# Side-chain changes in a minibinder against a DUF3861 protein

The target was a DUF3861 domain-containing protein from Bacillota.

Target sequence: MNSSISLTIYDDQDEILAEFTETRIRWGIIEDVVDLSEKLYGKSEREAIQAMGTFIQLVFPKLTKELLRQADVNDIKICFQQIVNVVKNIEGNSEKNVETVKPL

Starting binder sequence: SIGMEAALYIQVAKNMLELFMLYSALKNSGRFSKEEIREALERKIEEYERFMRKEFPEFPELIEKAVDAYREFRRQMLQ

In silico complex, binder last:
Amino acid sequence: MNSSISLTIYDDQDEILAEFTETRIRWGIIEDVVDLSEKLYGKSEREAIQAMGTFIQLVFPKLTKELLRQADVNDIKICFQQIVNVVKNIEGNSEKNVETVKPL
Amino acid sequence: SIGMEAALYIQVAKNMLELFMLYSALKNSGRFSKEEIREALERKIEEYERFMRKEFPEFPELIEKAVDAYREFRRQMLQ
Repeated sequence: MNSSISLTIYDDQDEILAEFTETRIRWGIIEDVVDLSEKLYGKSEREAIQAMGTFIQLVFPKLTKELLRQADVNDIKICFQQIVNVVKNIEGNSEKNVETVKPL
Repeated sequence: SIGMEAALYIQVAKNMLELFMLYSALKNSGRFSKEEIREALERKIEEYERFMRKEFPEFPELIEKAVDAYREFRRQMLQ
């Protein structure tokens, strides 16, 4: 099981240009979610799409705008779903706090 | 809960991206009128509302704002 968030960038021949992986969402991303929400309600298609891209770059600090522009949109969608899943579990039980041999 | 509220905002972003993807697919196919595309997008927005009310029941006001935002996003795309 991987509680990871990932994005792979491919070239026109489906060869890997870059891979990005994060295993958890740091607190700073929670603050950035508020900024994202404000831009999603900004009434401009351009602003909403730009805010989504900026948010993904905040999740993956090494992701450049040029590499992001090459990302498959379906992979970006999947990445958002992965982020949703990880963030939903922040206040719930974490699978990492359950060990197979934990004493009472 | 902060985690659930944050997850909702990210879900809203995912839904908007999906609306854009659906619009683009229908528009580029050349097979649908603006009115047919509008109706398809509206059906999808209603699906998102049902999903969000089921999965994020603690945030009815935020869901209402998200649905309003989806409809405005649809309007901008169909301009």

All structures and outcomes below are computed predictions, plausible but untested by experiment.

1. The first candidate changed E to A at position 72, in the binder's third helix, where the glutamate had no steady target contact. It scored level with the baseline, the starting design, and was not kept. The alanine made no steady contact either, suggesting that this side chain mattered little.

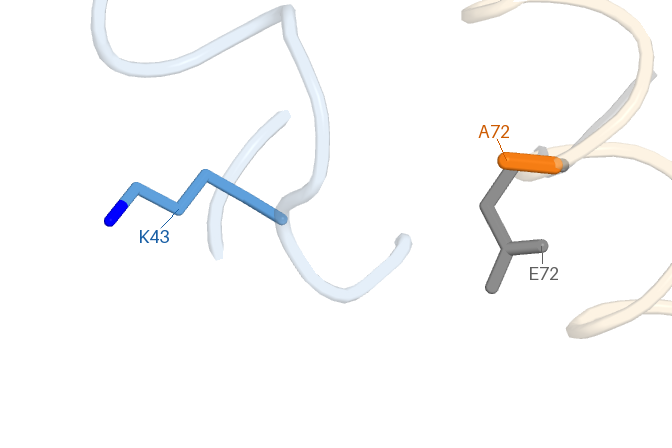
E to A at position 72, with the old side chain in gray, the new in orange and target K43 in blue. Only one of the repeated predictions is pictured each time, with dashes for its possible hydrogen bonds; the text counts only contacts that most of the models share.

2. In the first helix, E to W at position 18 replaced a glutamate that rested against target K77. The candidate ranked far lower than the baseline. It could not be placed reliably on the target; perhaps the bulky ring fitted poorly where an acid had complemented the lysine.

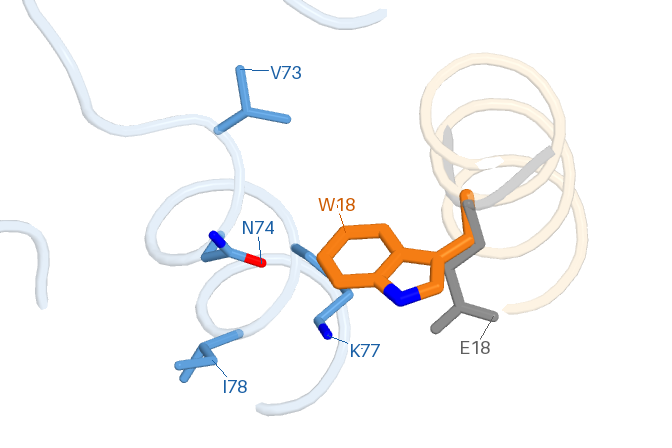
E to W at position 18, overlaid on the baseline pose, with target V73, N74, K77 and I78.

3. This candidate combined K to M at position 14 with A to W at position 69. The lysine had touched target K77, F80 and Q81, hydrogen-bonding to the last, while the alanine met target Y41. The pair scored far below the baseline. M14 retained only F80 and Q81, without the bond; W69 contacted target L40, Y41 and A48 and bonded to the L40 backbone. Binder M16 lost target L40 and M52, possibly through crowding by the tryptophan, although neither change was tested alone.

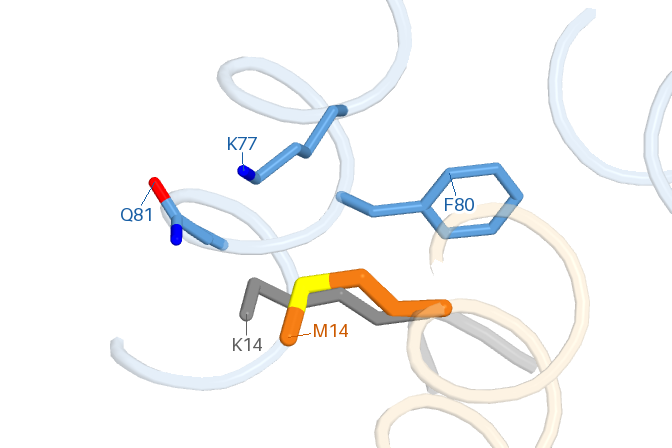
K to M at position 14, with target K77, F80 and Q81.

4. A to Y at position 7 enlarged a first-helix residue lying against target V87 and K88. This was expected to reduce affinity greatly. No dependable binding arrangement emerged, suggesting that the helix sat too close to the target here to admit a ring.

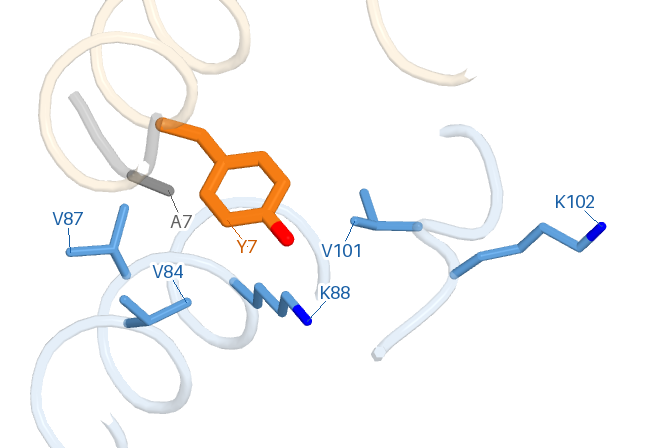
A to Y at position 7, with target V84, V87, K88, V101 and K102.

5. Q to H at position 11 altered a residue that only grazed target Q81 and V84. The candidate ranked lower. Histidine brushed the same pair, while binder K14 lost its hydrogen bond to Q81 and binder A13 reached target L36. These small shifts did not clearly explain the result.

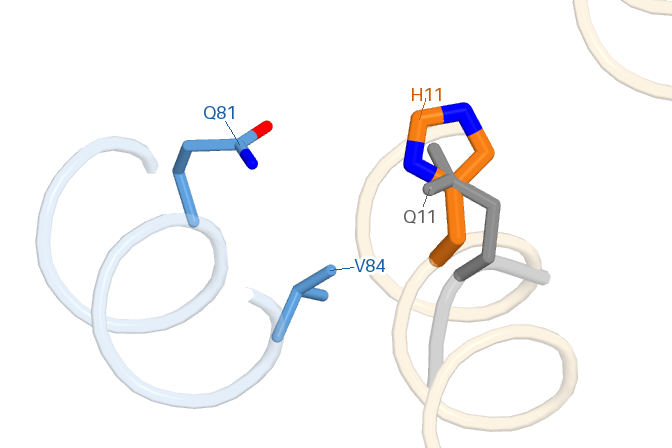
Q to H at position 11, with target Q81 and V84.

6. M to F at position 16 replaced a flexible side chain nestled against target L40 and M52. The result scored below the baseline. Phenylalanine kept both partners, but in the binder's third helix F73 lost target A48 and Q76 lost its hydrogen bond to the target K43 backbone. The rigid ring may have fitted less comfortably than methionine.

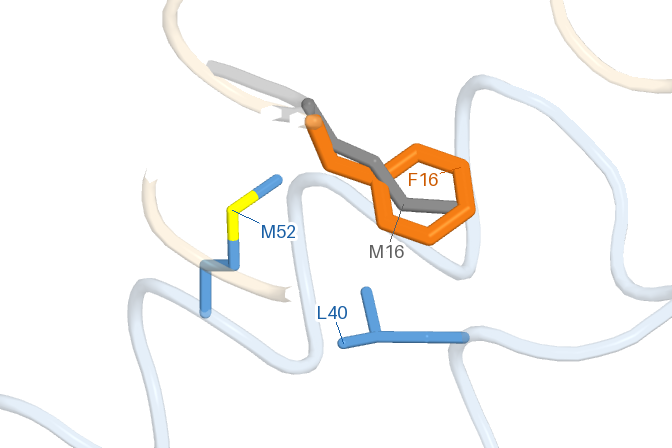
M to F at position 16, with target L40 and M52.

7. K to L at position 14 again removed the lysine that hydrogen-bonded to target Q81. Predicted affinity was essentially unchanged, and the lysine was retained. Leucine still touched target K77, F80 and Q81, so nonpolar packing probably mattered more than the bond. The two third-helix contacts lost in candidate 6 also disappeared here, making them an unlikely explanation for that earlier decline.

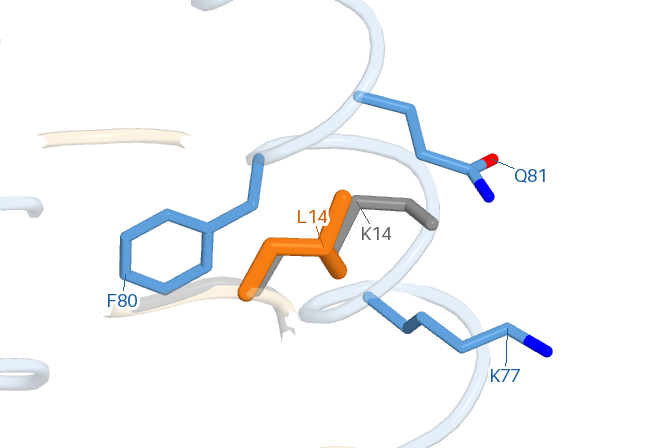
K to L at position 14, with target K77, F80 and Q81.

8. F to H at position 20 came together with M to L at position 77. The phenylalanine had contacted target E45 and I49, and the methionine E45. This candidate ranked lower than the baseline. Those contacts survived, and H20 added a hydrogen bond to E45. A polar ring may have suited the nonpolar I49 less well, but the two changes could not be separated.

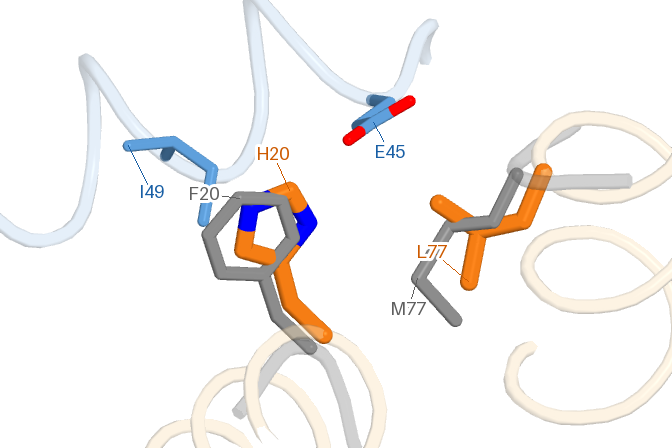
F to H at position 20 and M to L at position 77, with target E45 and I49.

9. I to V at position 2 shortened a residue whose backbone hydrogen-bonded to target E91. The candidate ranked alongside the baseline and was set aside. Valine merely skimmed target I30, and binder positions 2 and 3 both lost their backbone bonds to E91, which therefore seemed dispensable.

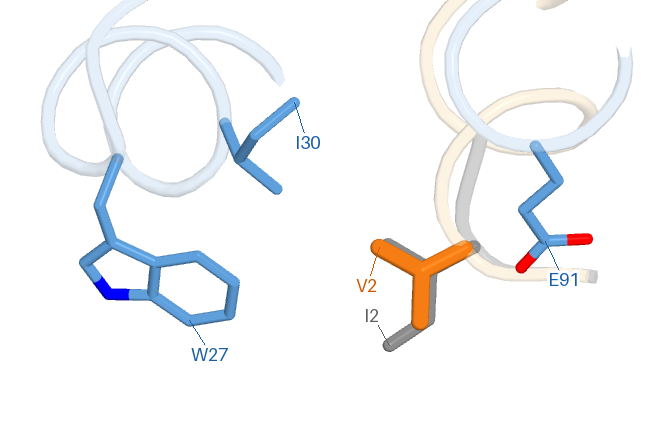
I to V at position 2, with target W27, I30 and E91.

10. L to E at position 17 was paired with K to W at position 65. The leucine had sat among target V73, I76, K77 and F80, and the lysine against target Y41. A large reduction in affinity was expected. The binder's placement became uncertain. Burying a charge in a largely hydrophobic patch was a plausible cause, though the tryptophan could also have contributed.

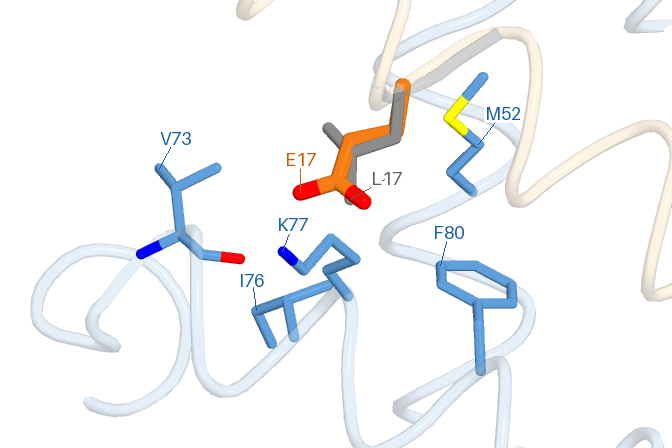
L to E at position 17, overlaid on the baseline pose, with target M52, V73, I76, K77 and F80.

11. Y to V at position 9 accompanied E to R at position 49. The tyrosine had lain against target V33 and S37; the glutamate, in the second helix, had no stable target partner. The candidate scored above the baseline and replaced it, carrying both changes forward. V9 kept the tyrosine's partners and added target L36, while R49 still lacked a steady contact. Binder M4 also reached target E91, and binder F73 target I49. The compact valine may have let the helix settle better, though its effect was not isolated.

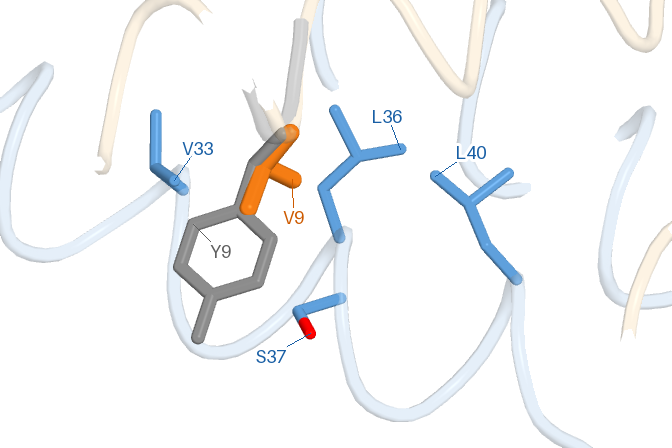
Y to V at position 9, with target V33, L36, S37 and L40.

12. G to Y at position 3 added a side chain near the start of the first helix, where glycine had offered only a backbone hydrogen bond to target E91. The change was expected to enhance affinity and joined the baseline. In place of that bond, tyrosine lay against target I30, V87 and I90, probably covering hydrophobic surface that glycine had left open.

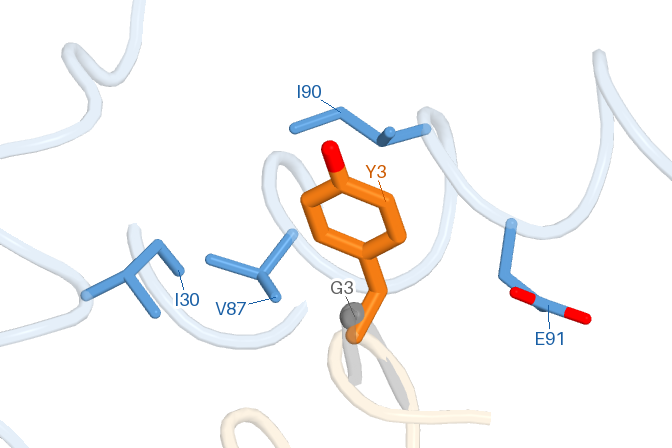
G to Y at position 3, with target I30, V87, I90 and E91.

13. Q to S at position 76 shortened a third-helix residue that by now touched target S44 and E45 and hydrogen-bonded to the E45 backbone. Ranking higher, this candidate became the baseline. Serine preserved those contacts and added a second hydrogen bond to E45, suggesting that its short hydroxyl side chain suited this polar spot.

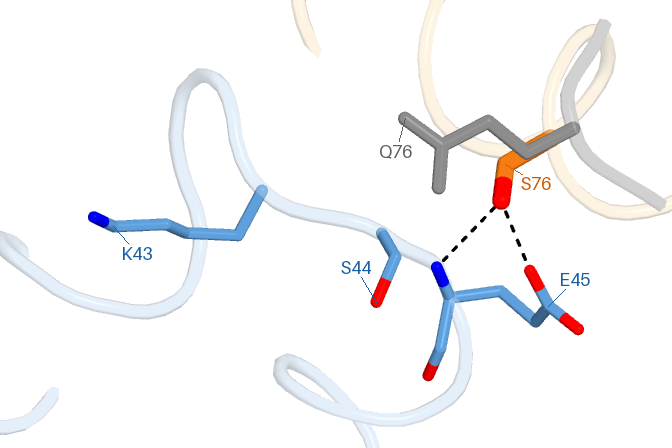
Q to S at position 76, with target K43, S44 and E45.

14. A to R at position 7 replaced the alanine beside target V87 and K88. The candidate scored far below the baseline. As with tyrosine, no reliable pose was found. Repulsion from K88 was possible, but lack of room would account for both results.

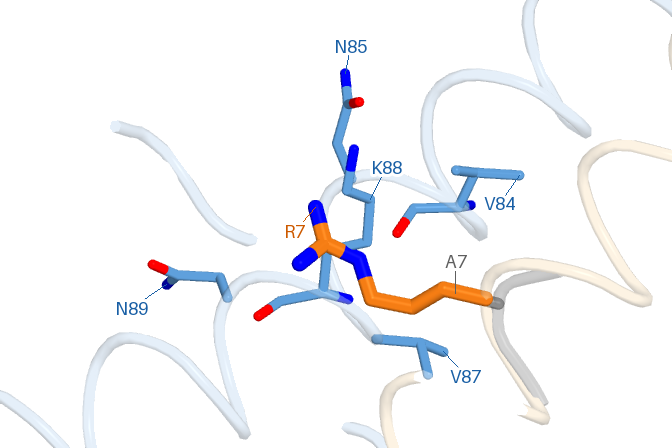
A to R at position 7, overlaid on the baseline pose, with target V84, N85, V87, K88 and N89.

15. I to Y at position 10 changed a residue surrounded by target V33, F55, F80, I83 and V84. It was expected to reduce affinity. Tyrosine hydrogen-bonded to the F55 backbone but lost V84. Binder Y3, A6 and A7 lost target V87, V33 and K88, respectively, while binder I2 and Y3 reached target W27. The larger ring apparently displaced the start of the helix.

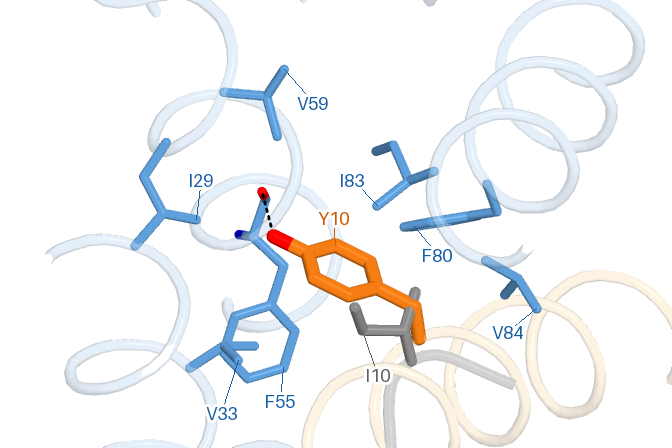
I to Y at position 10, with target V33, F55, F80, I83 and V84 among the residues drawn.

16. V to M at position 9 lengthened the residue contacting target V33, L36 and S37. This candidate ranked lower. Methionine exchanged L36 for target Y41, while binder V12 lost Y41 and binder A13 lost target L40. Like the original tyrosine, it missed L36, supporting a preference for a compact side chain.

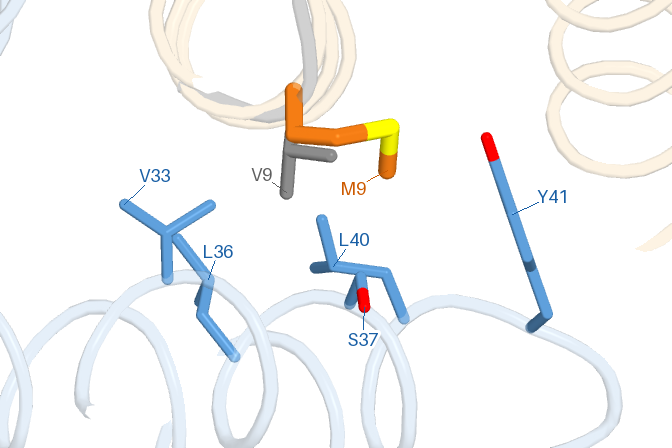
V to M at position 9, with target V33, L36, S37, L40 and Y41.

Candidate 13 was the best design overall and ranked far higher than the start. It carried G to Y at position 3, Y to V at position 9, E to R at position 49 and Q to S at position 76.

Final binder sequence: SIYMEAALVIQVAKNMLELFMLYSALKNSGRFSKEEIREALERKIEEYRRFMRKEFPEFPELIEKAVDAYREFRRSMLQ

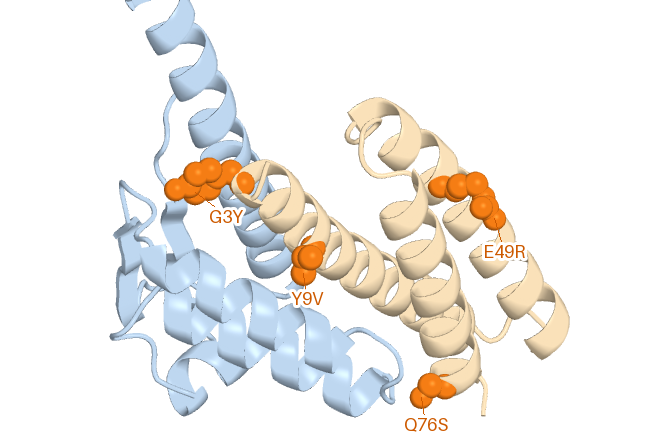
The final complex, with the target in pale blue, the binder in pale orange and side chains differing from the start as orange spheres.

Against this target, the predictions favored a closely fitted, mostly hydrophobic face on the binder's first helix. That meant an aromatic ring at position 3 over target I30, V87 and I90, a small alanine at 7, and a compact valine at 9 beside target L36. Aliphatic I10 and L17 occupied the nonpolar patches around target F80, and flexible M16 met target L40 and M52. Position 14 accepted lysine or leucine, while Q11, E18 and probably F20 were preferable to the replacements tried. On the third helix, serine was favored at 76 for hydrogen bonding to target E45, with binder K65, A69, F73 and M77 supplying further packing.

The predictions disfavored bulk at positions 7 and 18, longer side chains at 9, aromatic rings at 10 and 16 and, less certainly, a charge at 17 or tryptophan at 69. An added hydrogen bond appeared useful only when the surrounding fit was preserved.